# Editing a minibinder against a Sphingobium DUF192 protein

The target, a DUF192 domain-containing protein from Sphingobium: MKRKSWLWTASLALLIAASGCRGDAPAAPAARDDGPDAAPTTREGEVQLRITTASGDIRRFQVELAVDDASQQRGLMERTHLDPDAGMLFPYPYPVAASFWMKNTPLPLDLIFIRPDGTIAAILPGEPNDLTPLSAGEAVSGVLEVNRGRAEALGVAPSDKVSWGNCDEAPPAANAWRADRFCPGEAE

The starting 64-residue minibinder: QDRVEVRIEELEDDRYEATVTVTDEDGNPVEFDVEWEDNYVEFEFDVVNEDGNRFEGPAVIPPA

This is the structural model for those sequences.
């Protein structure tokens, strides 16, 4: 049936017997925070972005925000490495026709164009240092850049749904735009 | 739904010209140029083609 979750639980209980040496220091449940799903140690200038695939799987990225003029002008220029779930998000306060280029960008990228309703409009490959413009051909509310091939590896495709930031919070009282929060489908 | 296509040409070190083509759902186009000196330009366009079709919107050309 469903949802078992039960077993391990029971199974995990059986593992306790092997912990005879009690350095198990239960205070170390904090150790569970060291799991592979643990958030990065720094959150300044970054946000969690989530993509829900057609099968309902949720893919999570920890991305830098390009929100000021300097970061928008630099993007990922000269960068040679991104961790597998890292990236850069270019959010916009209103839909824009965005046309990206790979000037001075040696890192191969997937560029993911995000509609105002949160669906992915296009996923385009960015070739290192290529000035050929890349666009979705329609207005977008954000563009996500990740390592080339990550979208395919994770089964991310056009029409998948994107959100970022804390969507469990109540909407901002002033209805002001925030670069660090995009929660499509909220009533505001 | 309008389509926006951009072609970029470098004029000299760090100066660029984009030829922007906007095409409406019926295939009517308008074309205009934008010049800039940095890695990023944000502009608004509001143009009318020879047939009287109006095209407008904000646009950006950021680097990756």
């Amino acid at each position: 049936m469903k949802r078992k979750s039960w077993l391990w639980t029971a199974s995990l209980a059986l593992l306790i017997a092997a912990s005879g040496c009690r350095g198990d220091a239960p205070a170390a449940p904090a150790a569970r925070d060291d799991g592979p799903d643990a958030a990065p140690t720094t959150r300044e200038g970054e946000v969690q972005l989530r993509i829900t695939t057609a099968s309902g799987d949720i893919r999570r990225f920890q991305v830098e925000l390009a929100v000021d003029d300097a970061s928008q002008q630099r993007g990922l220029m000269e960068r040679t490495h991104l961790d597998p779930d890292a990236g850069m998000l270019f959010p916009y306060p209103y839909p824009v026709a965005a046309s990206f280029w790979m000037k001075n960008t040696p890192l191969p990228l997937d560029l993911i164009f995000i509609r105002p309703d949160g669906t992915i409009a296009a996923i385009l490959p960015g070739e290192p240092n290529d000035l050929t413009p890349l666009s979705a051909g329609e207005a977008v509310s954000g563009v996500l850049e990740v390592n080339r091939g990550r979208a395919e590896a994770l089964g991310v495709a056009p029409s998948d749904k994107v959100s970022w930031g804390n969507c469990d919070e109540a909407p901002p009282a002033a209805n002001a735009w925030r670069a660090d929060r995009f929660c499509p489908g909220e009533a505001e | 739904q309008d389509r926006v296509e951009v072609r970029i040409e470098e004029l000299e070190d760090d100066r660029y010209e984009a030829t922007v083509t906007v095409t409406d759902e019926d295939g009517n186009p308008v074309e205009f140029d934008v010049e800039w000196e940095d890695n990023y330009v944000e502009f608004e366009f509001d143009v009318v083609n020879e047939d009287g079709n109006r095209f407008e919107g904000p646009a950006v050309i950021p680097p990756a």

In the starting complex, the binder's fifth strand and tail ran along target residues Ala97 to Trp101, pairing backbone to backbone. Binder side chains surrounded the target's Trp101 and Lys103, while Tyr40 and Pro63 lay against the target helix spanning Gln72 to Arg74. All structures and changes in binding described here came from computation, not experiment.

## Proline in place of Glu42

Proline at position 42, in the binder's fourth strand, was predicted to impair binding severely. Glutamate had hydrogen-bonded to the target's Tyr94, and the mutant could not be placed reliably. Proline cannot make that bond and, lacking a backbone NH, may also have disrupted the strand.

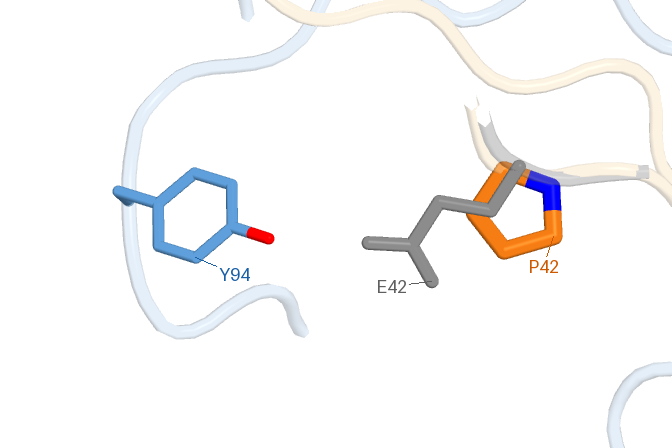
Proline in place of Glu42 near target Tyr94, with the old side chain gray, the new one orange and target residues blue. Throughout, dashed lines are the polar contacts of just the one model drawn; the text counts only contacts that most of the models share.

## Proline in place of Tyr40

Computed binding fell sharply with proline at loop position 40. Tyrosine had rested against the target's Gln72 and Gln73, whereas the mutant had no dependable binding mode. Losing the broad ring, constraining the loop, or both could be responsible.

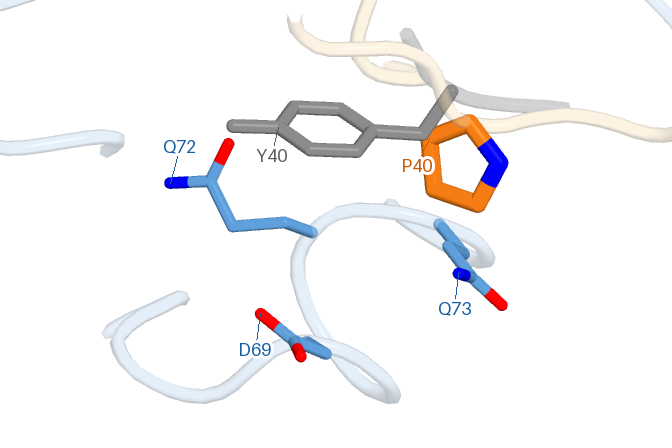
Proline in place of Tyr40, with target Asp69, Gln72 and Gln73.

## Glycine in place of Asp38 and valine in place of Pro63

Together, these two loop edits ranked better, and the mutant became the best design so far. Asp38 had only grazed the target's Trp101; glycine, which allows unusual backbone angles, made a backbone hydrogen bond to the target's Lys103. Val63 kept proline's contacts with target Arg74 and Met77 but traded Gln73 for Trp101.

As the binder shifted, its Arg3 reached target Gly137 and its Glu42 lost the bond to Tyr94. Neither edit could be credited alone.

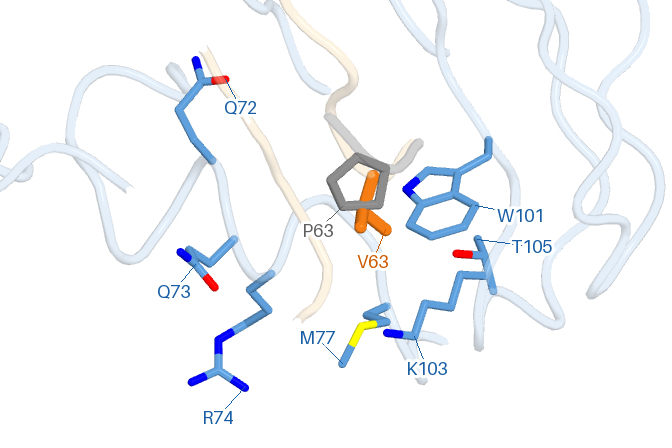
Valine in place of Pro63, with target Gln73, Arg74, Met77 and Trp101.

## Proline in place of Glu42, alongside Gly38 and Val63

In this background too, proline at 42 ranked far worse and left the binder's position uncertain. Glutamate now only brushed the target's Tyr94, so a lost hydrogen bond was an unlikely explanation. Strand distortion or loss of charge fitted better.

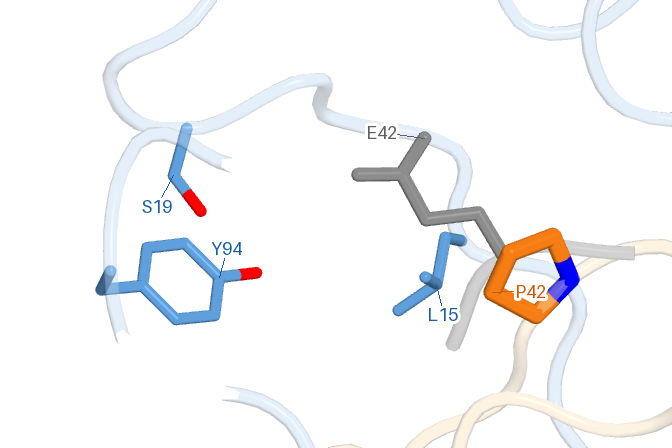
Proline in place of Glu42, with target Leu15, Ser19 and Tyr94.

## Leucine in place of Tyr16

The modelled interaction became much weaker with leucine at position 16, in the second strand. Tyrosine had lain against the target's Trp101 and Lys103; with leucine, no credible complex emerged. A flat aromatic ring probably suits the indole and the lysine's long chain better than a smaller, branched group.

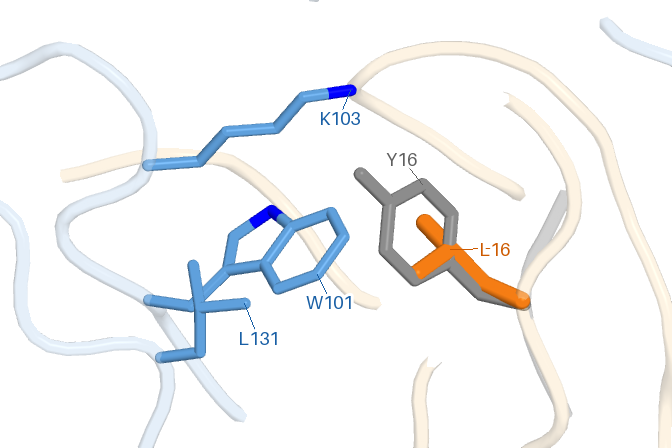
Leucine in place of Tyr16, with target Trp101, Lys103 and Leu131.

## Methionine in place of Glu44

Methionine at position 44, in the fourth strand, left computed binding about the same and was not kept. Glutamate had no consistent partner, while methionine reached the target's Trp8. However, the binder moved, separating its Arg3 from target Gly137 and its Ala64 from Met102, which may have cancelled any gain.

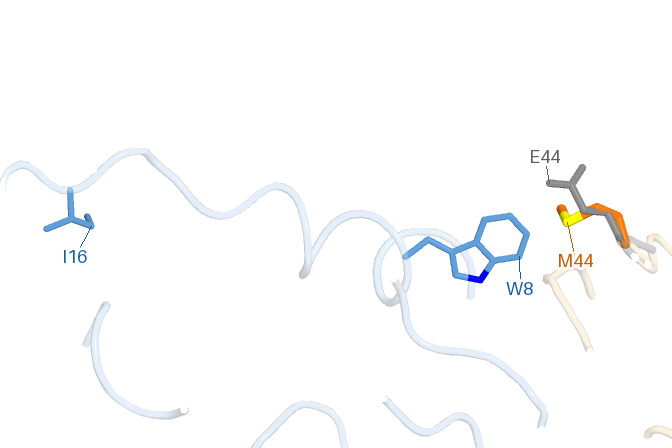
Methionine in place of Glu44, with target Trp8 and Ile16.

## Lysine in place of Gly38

With lysine at 38, the mutant was predicted to bind worse. Glycine's backbone bond to the target's Lys103 gave way to glancing contacts, and the binder's Asp14 lost its salt bridge to that same residue. New contacts from binder Val63 to target Gln72 and Gln73 apparently did not compensate. Charge repulsion or a less flexible loop may have been the cause.

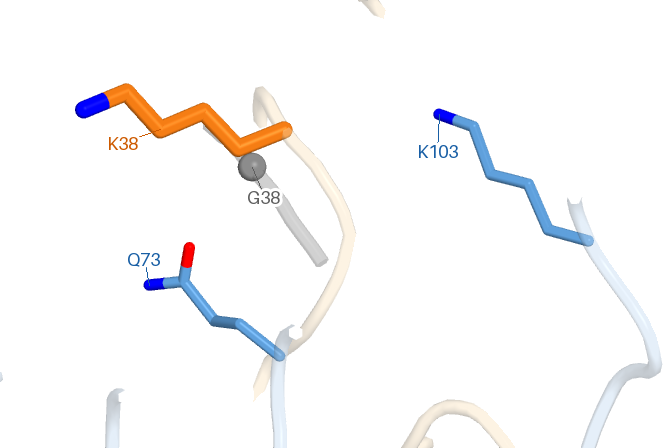
Lysine in place of Gly38, with target Gln73 and Lys103.

## Asparagine in place of Asp2

Asparagine at position 2, in the binder's opening loop, was predicted to improve binding and was carried forward. Aspartate had skimmed the target's Gly137 and Glu138; after a shift of the binder, asparagine skimmed only Gly137. No new contact explained the gain, though removing a negative charge near Glu138 may have eased repulsion.

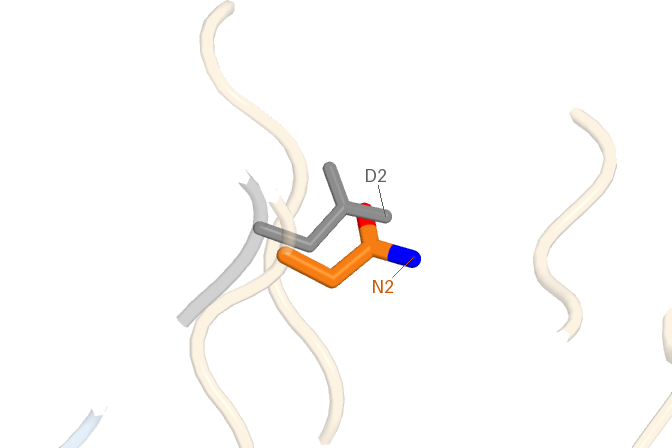
Asparagine in place of Asp2, with no target residue close enough to be drawn.

## Methionine in place of Val4

Methionine at position 4, in the first strand, ranked far worse. Both side chains pressed against the target's Ala97, so the contacts did not account for the drop. The binder did shift, perhaps because a long, flexible side chain fitted less well than compact, strand-favoring valine.

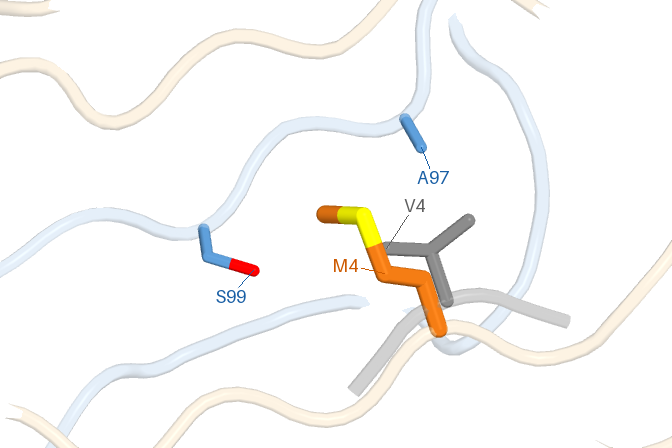
Methionine in place of Val4, with target Ala97 and Ser99.

## Tyrosine in place of Ile61

Tyrosine at position 61 was predicted to impair binding greatly. Isoleucine had only lightly touched the target's Ser99 and Trp101, yet the mutant had no trustworthy placement. Because this residue lies in the pairing fifth strand, a bulky ring may have obstructed the backbones' approach.

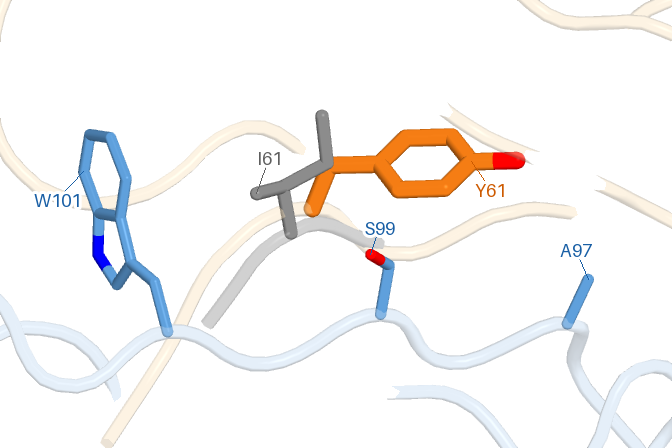
Tyrosine in place of Ile61, with target Ala97, Ser99 and Trp101.

## Proline in place of Val63

Computed binding went up when proline returned to position 63, giving a new best design so far. Valine had been contacting the target's Arg74, Trp101 and Lys103, while proline settled against Gln73, Arg74 and Met77. The binder shifted, its Val4 forming a backbone hydrogen bond with target Gly137 and its Ile61 resting on Ser99.

Proline's ring may have held the tail in a suitable shape. The result also suggested that Gly38 drove the earlier double mutant's gain, although the backgrounds differed.

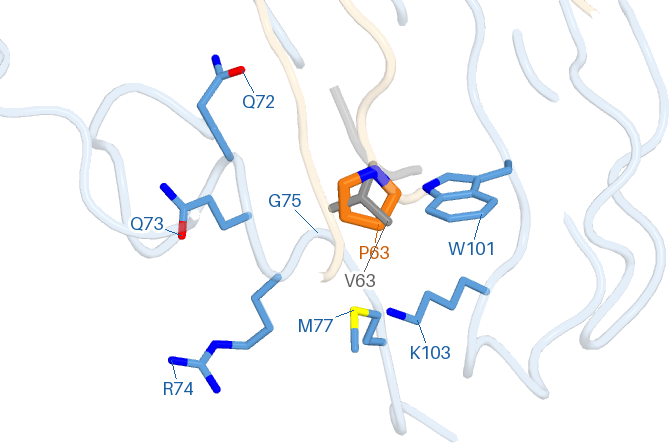
Proline in place of Val63, with target Gln73, Arg74, Met77, Trp101 and Lys103.

## Glutamine in place of Glu42

Glutamine at 42 made the modelled interaction much weaker. This was despite a hydrogen bond to the target's Tyr94, which glutamate had scarcely reached, and the binder also moved. The contacts left the loss unexplained. Since both glutamine and proline removed a negative charge, that charge may have mattered.

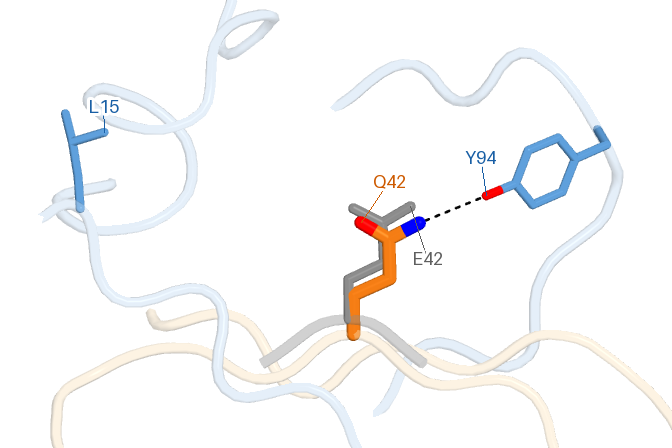
Glutamine in place of Glu42, with target Leu15 and Tyr94.

## Valine in place of Ile8

The mutant with valine at position 8, in the first strand, ranked worse. Like isoleucine, valine contacted the target's Trp101 and Pro133, but binder Ile61 lost touch with target Ser99. Being one carbon smaller, valine probably filled this hydrophobic patch less completely.

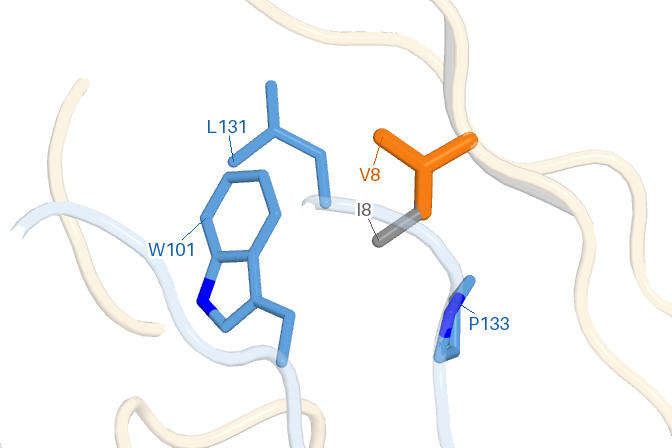
Valine in place of Ile8, with target Trp101, Leu131 and Pro133.

## Histidine in place of Arg3

Predicted binding was essentially unchanged by histidine at position 3, in the first strand, so arginine stayed. Histidine kept the contact with the target's Gly137 and added a hydrogen bond to its backbone. Such a bond may gain little if it merely replaces one to water.

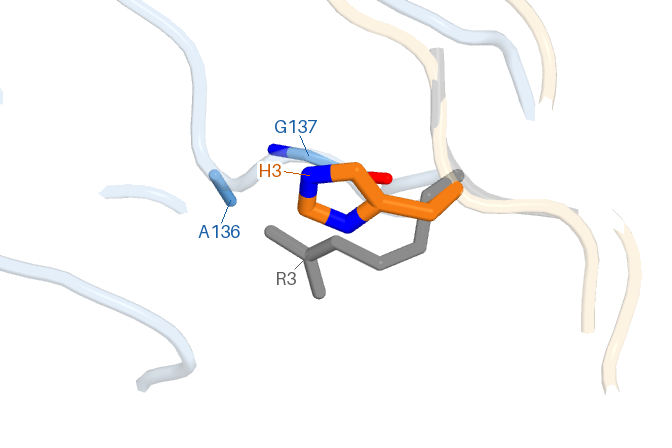
Histidine in place of Arg3, with target Ala136 and Gly137.

## Phenylalanine in place of Pro29

Computed binding dropped steeply with phenylalanine at position 29, in the third strand. Proline had made only marginal contact with the target's Trp6, and the mutant gave no reliable complex. So slight a contact explained little; proline may instead have supported the binder's own fold.

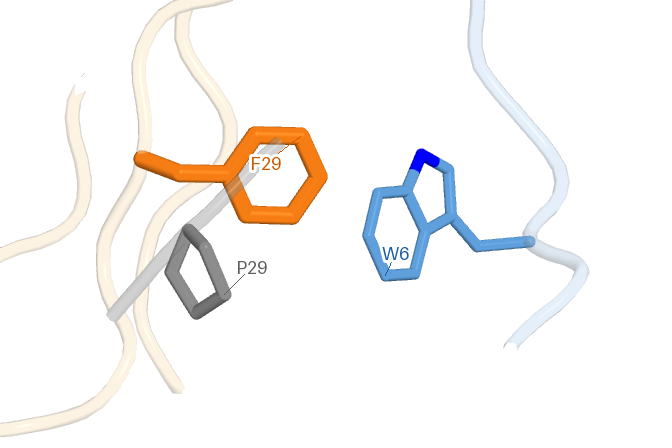
Phenylalanine in place of Pro29, with target Trp6.

## The final design and what the target wants

The best design overall: QNRVEVRIEELEDDRYEATVTVTDEDGNPVEFDVEWEGNYVEFEFDVVNEDGNRFEGPAVIPPA

It carried asparagine in place of Asp2 and glycine in place of Asp38, with Pro63 restored. It ranked far better than the start, and its interface was predicted with confidence.

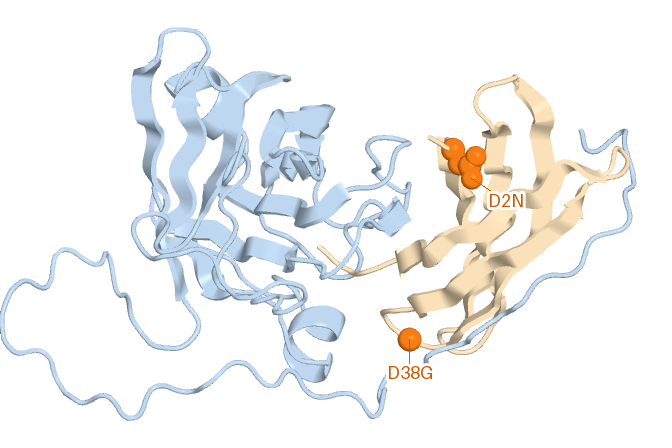
The final complex, with the target pale blue, the binder pale orange and side chains that differ from the start as orange spheres.

The predictions favored a binder whose Pro58, Val60, Pro62 and Ala64 pair with the backbone of target Ala97, Ser99 and Trp101, with Pro63 against the helix. Around target Trp101, they favored an aromatic ring at binder position 16 and isoleucine over valine at 8. Target Lys103 was held by the binder's Asp14, Asn39 and Gly38 backbone. Tyr40, Glu42 and Pro29 were best retained, and neutral asparagine was preferred to aspartate at 2.

The predictions argued against larger side chains at 4 and 61, lysine at 38, proline at 40 or 42, and loss of the charge at 42. An extra contact, as at 3 or 44, was not enough by itself to improve computed binding.